Mutations in a helical minibinder against ribonuclease P protein component 2

An arginine, long and positively charged beside the small alanines and serine of its helix, was the most distinctive residue of the site examined on ribonuclease P protein component 2 from Candidatus Bathyarchaeota. All structures described here were modelled, and the effects on binding were computed from them without experimental testing.

Target sequence: MCGAWDPRCQGRSRLLKRVKRRYIALVIDSGFVFTERELLDAVWAAITRLYGEYGASQTGLAPISFDEANKAAIIRTSLVTLQLVRASIASITRIAGKDAAVHVTAISGTIKSLREKSVKTSQGHQKKA

Starting design, a 63-residue minibinder: QHHLGEESEEELEQRLENIRDQLGDVMMLIQVIINRLENGGADEEEIRQLIRGIIRILREIAQ

Predicted starting complex, target first:
């Protein structure tokens, strides 16, 4: 079974009603540079490891944005699977085979609100303003 | 009147909410461990990874 984040495997069976979505801001603690795909593979693998392929397929996991320089990302998941995804992310110890940790810094129902929350919590650059 | 500023109360409330969320994550990881042990297919290395995730969360809370 393919992961929901892979566009080659997107299903359409959820047309009964709109699925509520949540956006998750992530900051990655690592000593190396990694790609968006490597991050998403680590997140997907963690969900699959803890909850199986069926559980992972229910998350609607999707990449939203990736900032390689700041090691930050935004992903999307369904509201119903939010806690499952949070717990899985907390269990990550490696990205691309190297030691890393992934921290959830903000969660919101909209990207605008999420970015406002992320600026407040991650203000290392705010000192010049 | 209270000497606590609105910033202090708001910051404390946010910290408590964050801790509540982090404890929820710990509980879910513990439940995964329990399920693996009850199903008899527990992989020792996988259990260690789950425990390391729990410890990391608890260290963040303690700071």
């Amino acid at each position: 079974m393919c992961g929901a984040w892979d566009p080659r495997c997107q299903g359409r069976s959820r047309l009964l009603k709109r699925v509520k979505r949540r956006y998750i801001a992530l900051v990655i603690d690592s000593g190396f540079v990694f790609t968006e795909r490597e991050l998403l593979d680590a997140v997907w693998a963690a969900i699959t490891r803890l909850y199986g392929e069926y559980g992972a397929s229910q998350t609607g996991l999707a990449p939203i944005s990736f900032d390689e320089a700041n090691k930050a990302a935004i992903i999307r998941t369904s509201l119903v699977t939010l806690q499952l995804v949070r717990a899985s992310i907390a269990s990550i110890t490696r990205i691309a085979g190297k030691d890393a940790a992934v921290h959830v810094t903000a969660i919101s129902g909209t990207i605008k609100s999420l970015r406002e929350k992320s600026v407040k919590t991650s203000q290392g650059h705010q000192k010049k303003a | 009147q209270h000497h606590l500023g609105e910033e202090s109360e708001e910051e404390l409330e946010q910290r408590l909410e964050n801790i509540r969320d982090q404890l929820g994550d710990v509980m879910m990881l513990i439940q995964v461990i329990i399920n693996r042990l009850e199903n008899g297919g527990a992989d020792e290395e996988e259990i260690r990874q789950l425990i390391r995730g729990i410890i990391r969360i608890l260290r963040e809370i303690a700071q």

The arginine, target R86, lay in a helical stretch with Q83, L84, A87, A90 and S91. The site also included helical R49, L50 and Y51, loop residues I92, T93 and A100, and strand residues A101 and H103. Each trial made one mutation in the binder and was compared with the best design so far.

In trial 1, Q to E at position 49, in the binder's second helix, was predicted to be neutral. The mutation added a negative charge with little change in size. Neither the starting design nor the variant could be placed reliably on the target, and the starting design was retained.

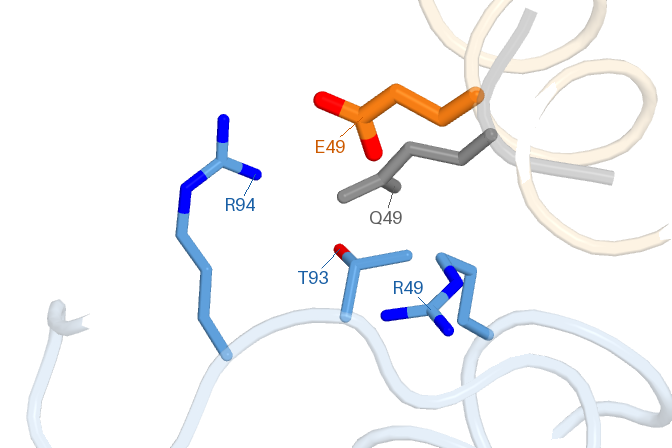
Q to E at binder position 49 near target R49, T93 and R94, with the old side chain in gray, the new one in orange and target residues in blue. These views use one predicted model apiece and draw its polar contacts as dashes; some don't hold up in repeat predictions, and the text doesn't count them.

In trial 2, R to V at position 56, also in the second helix, was computed to be unfavorable. A long, charged side chain became a short, branched one, but with both binding modes uncertain, no contact could explain the result.

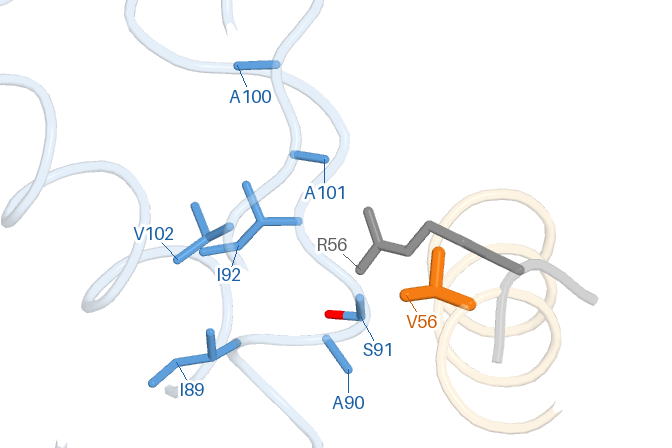
R to V at binder position 56, with target residues including A90, I92 and A101.

Trial 3 changed D to K at position 25, in the first helix, and predicted binding was weaker. Reversing the charge may have been costly near the target's arginines, although neither design had a dependable pose to support that inference.

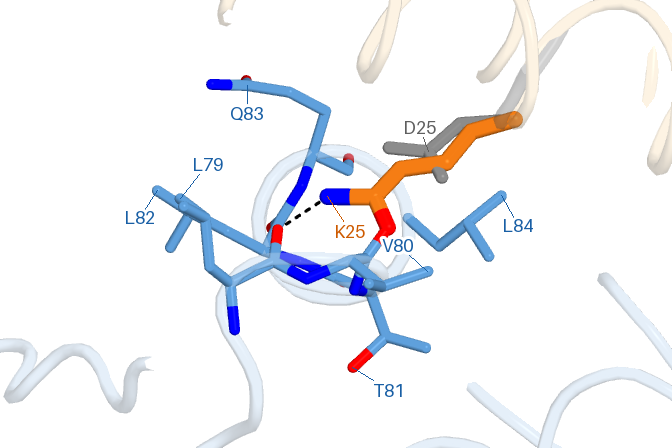
D to K at binder position 25, with the old binder laid onto the new pose beside target L79 through L84.

In trial 4, G to H at position 24, in the first helix, was predicted to be advantageous. The binder now took a defined position, in which H24 hydrogen-bonded to target Q83 and rested against it. Histidine offers a polar ring suited to a glutamine amide, and replacing flexible glycine may also have steadied the helix. The mutation was carried forward.

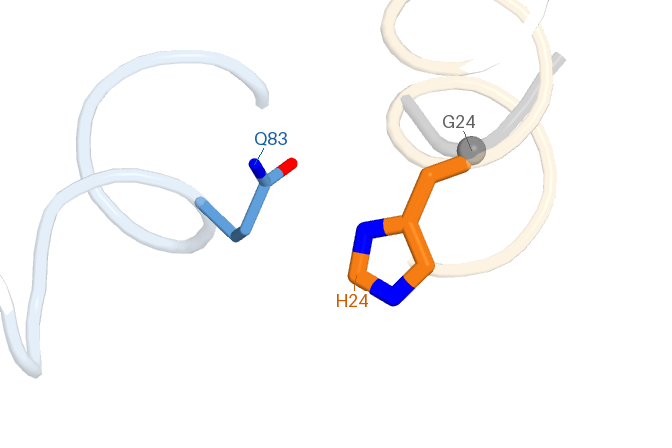
G to H at binder position 24, with target Q83.

With Q to G at position 22 in trial 5, predicted affinity decreased. Binder Q22, in the first helix, had only grazed target R86, yet the variant could no longer be placed with confidence. Glycine's low helix propensity was a more plausible cause than the loss of so slight a contact.

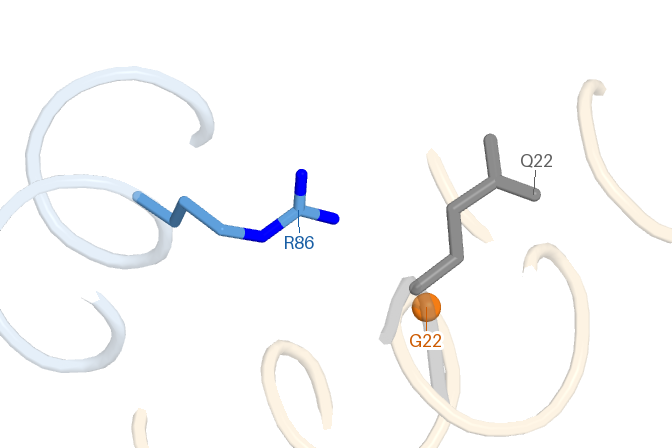
Q to G at binder position 22, with target R86.

Trial 6, M to V at position 28, was predicted to be damaging. From the first helix, M28 had lain against target Q83, L84 and A87, whereas the valine variant had no settled binding mode. Valine probably lacked the reach and flexibility that let methionine cover this patch.

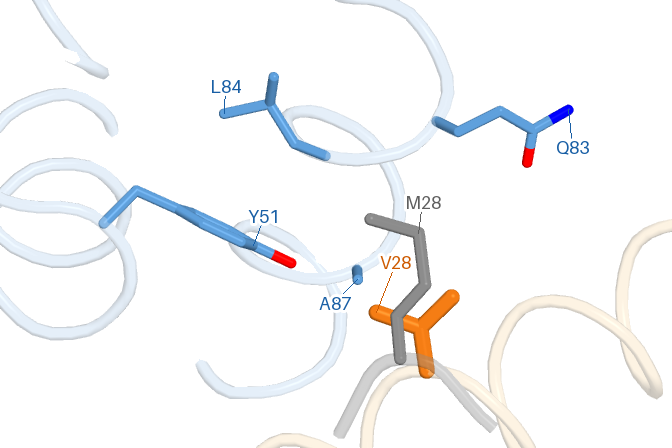
M to V at binder position 28, with target Y51, Q83, L84 and A87.

In trial 7, the design with R to D at position 36 was predicted to bind worse. Binder R36, farther along the first helix, had donated a hydrogen bond to the backbone of target R49. Aspartate is much shorter and cannot normally donate such a bond, which may explain why the pose became uncertain.

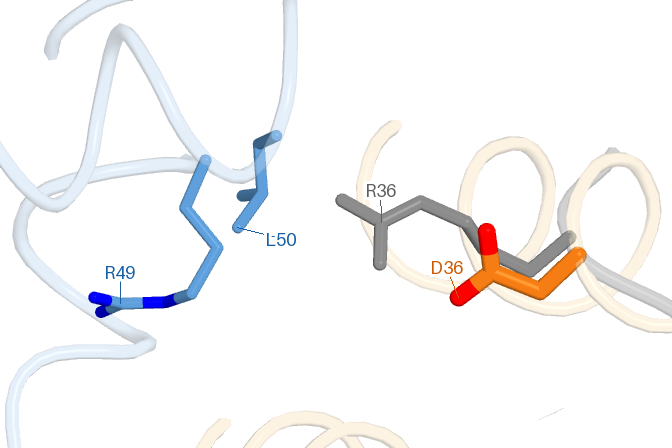
R to D at binder position 36, with the variant laid onto the earlier design's pose beside target R49 and L50.

In trial 8, Q to H at position 22 was computed to be unfavorable. As with glycine, a glancing contact with target R86 gave way to an unreliable placement. The contacts explained little, but both replacements favor helices less than glutamine does, suggesting a structural role for binder Q22.

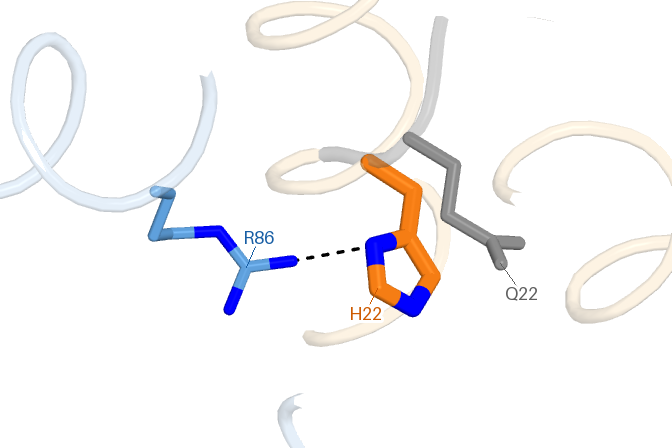
Q to H at binder position 22, with target R86.

Trial 9 introduced V to F at position 32, and predicted binding weakened. V32, in the binder's first helix, had nestled against target L50 and Y51, and no clear pose emerged after the mutation. Both side chains are hydrophobic, so the likely difficulty was fitting an aromatic ring into a space suited to valine.

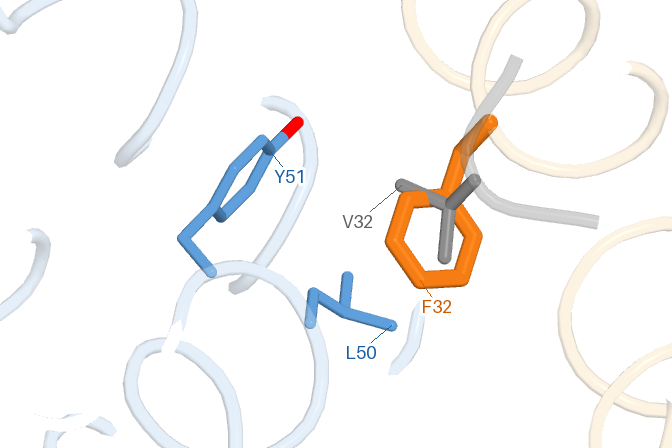
V to F at binder position 32, with target L50 and Y51.

In trial 10, L to P at position 29 was predicted to be severely damaging. Binder L29 had packed against target A87, and the variant lost its defined placement. Proline removed the leucine's hydrophobic reach and, lacking a backbone amide hydrogen, probably also distorted the first helix where it faced the target.

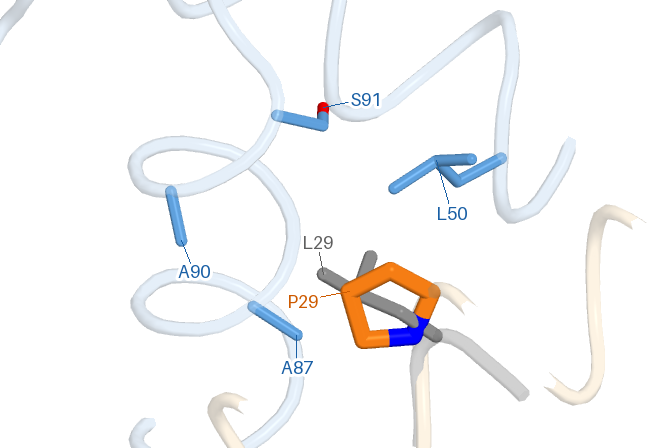
L to P at binder position 29, with target L50, A87, A90 and S91.

Trial 11 changed E to R at position 60, in the second helix, and predicted affinity increased. E60 had hydrogen-bonded to target H103; R60 did so too and also packed against it, presumably helped by its longer side chain. Elsewhere, binder E46 lost its packing with target R49, and binder Q49 lost a hydrogen bond to the backbone of target S91. R60 joined H24 in the best design so far.

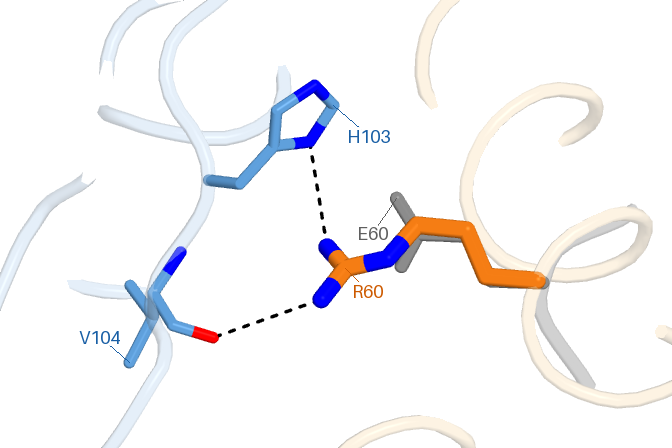
E to R at binder position 60, with target H103 and V104.

In trial 12, the design with G to P at position 53 was predicted to bind far better. Glycine had scarcely reached target A90, whereas proline sat against target S91 and T93. Binder D25 gained packing with target A90 and binder I57 lost it, suggesting a small shift in the interface. Proline is usually costly within a helix, but at this point in the second helix its compact ring appeared to fit where the target's helix gave way to a loop. P53 was kept along with H24 and R60.

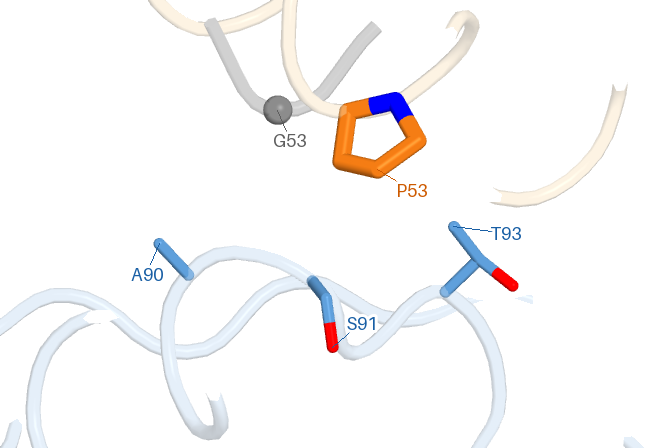
G to P at binder position 53, with target A90, S91 and T93.

Trial 13, D to Y at position 21 in the first helix, was computed to be strongly unfavorable. Both residues packed against target R86, and the tyrosine variant even added a backbone hydrogen bond to it, so the contacts alone did not explain the decline. Loss of negative charge beside the arginine, or the bulk of the ring, may have been responsible.

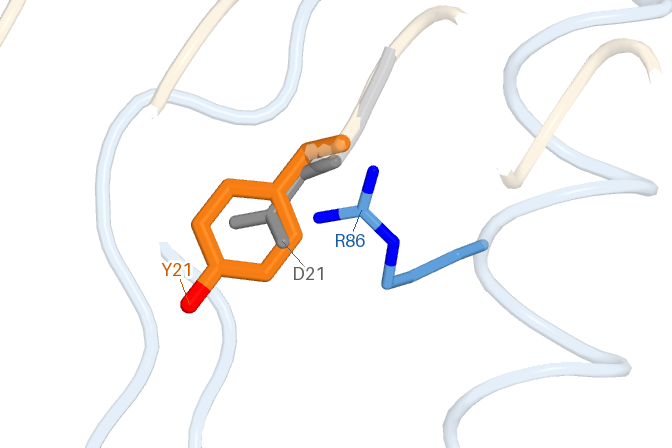
D to Y at binder position 21, with target R86.

With Q to F at position 49 in trial 14, predicted binding was much weaker. Binder Q49 had only brushed target R49 and T93. Phenylalanine packed against target R49 and L50, and binder I57 regained contact with target A90. These gains did not account for the outcome, although the ring may have pushed the second helix into a poorer fit.

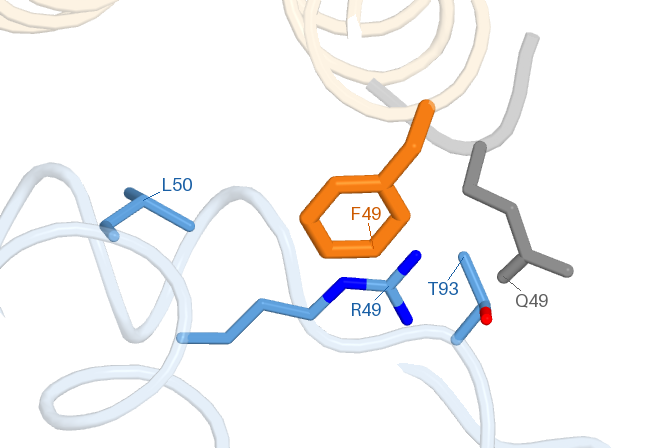
Q to F at binder position 49, with target R49, L50 and T93.

In trial 15, R to I at position 56 sharply decreased predicted affinity. Binder R56 had hydrogen-bonded to the backbone of target A90 and I92 while lying against A101. Isoleucine kept no lasting contact with the target. Backbone carbonyls near a helix end are good partners for arginine, and the lack of a long hydrogen-bond donor could explain both this result and the earlier one with valine.

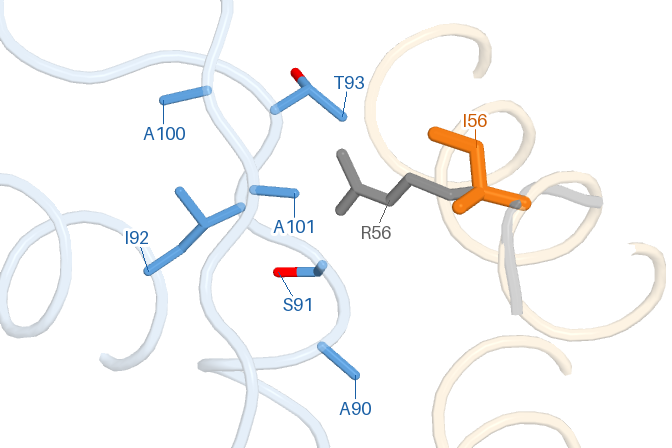
R to I at binder position 56, with target residues including A90, I92 and A101.

In trial 16, D to E at position 21 was predicted to be tolerated, with essentially unchanged binding. Glutamate touched target R86 only lightly where aspartate had packed against it. Taken with the tyrosine result, this suggested that negative charge or modest size mattered more than close packing. The best design so far kept D21.

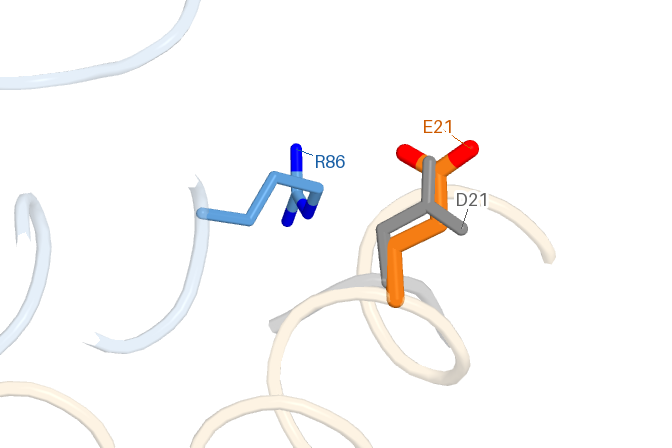
D to E at binder position 21, with target R86.

Trial 17, D to A at position 25, was predicted to be highly damaging. Binder D25 had formed a salt bridge with target R86 and packed against R86 and A90, while the alanine variant could not be positioned reliably. Because alanine suits helices well, the missing carboxylate was the likely cause.

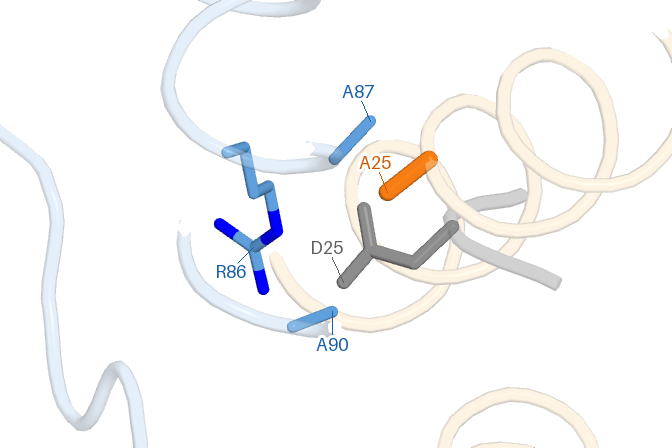
D to A at binder position 25, with target R86, A87 and A90.

In trial 18, the design with D to T at position 25 was predicted to bind far worse. Threonine lay against target A87 instead of R86 and A90, and the salt bridge was gone. Hydrogen bonds from binder H24 to target Q83 and from binder R56 to the backbone of target I92 also disappeared. Together with the lysine and alanine results, this suggested that the acidic side chain helped hold the wider interface in register.

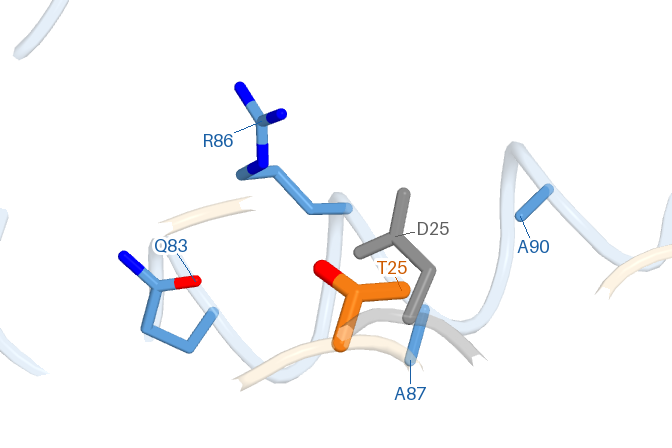
D to T at binder position 25, with target Q83, R86, A87 and A90.

The best design overall came from trial 12 and combined G to H at position 24, G to P at position 53 and E to R at position 60. It was predicted to bind far better than the starting design, and its interface was modelled with confidence.

Final design: QHHLGEESEEELEQRLENIRDQLHDVMMLIQVIINRLENGGADEEEIRQLIRPIIRILRRIAQ

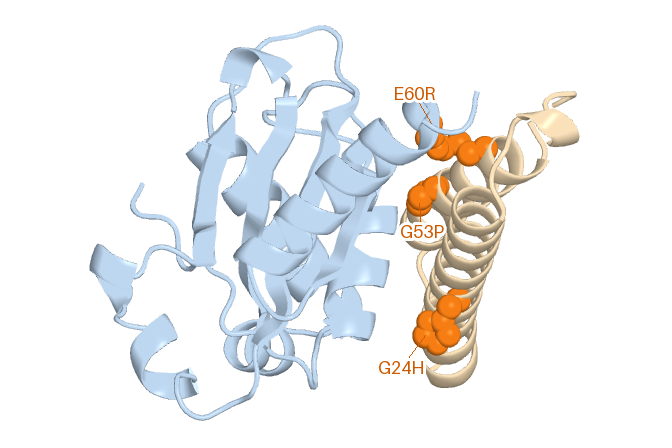
The whole final complex, with the target in pale blue, the binder in pale orange and side chains that differ from the start as orange spheres.

Overall, the predictions favored a binder that engaged this target with both helices. On the first, they favored aspartate at position 25 to pair with target R86, an acidic residue at 21 beside the same arginine, and histidine at 24 to hydrogen-bond with target Q83. Hydrophobic side chains of suitable size followed: methionine at 28 against target Q83 and A87, leucine at 29 against A87 and S91, and compact valine at 32 against L50 and Y51. Arginine at 36 reached the backbone of target R49.

On the second helix, the predictions favored proline at 53 against target S91 and T93, arginine at 56 for the backbone of target A90 and I92, and arginine at 60, which in the final model packed against target H103 without the earlier hydrogen bond. Binder L50 also met target L50 but was never varied. The changes to avoid, on these predictions, were removing the negative charge at 25, shortening the side chains at 28, 36 or 56, placing large aromatic rings at 21, 32 or 49, putting glycine or histidine at 22, and introducing proline at 29.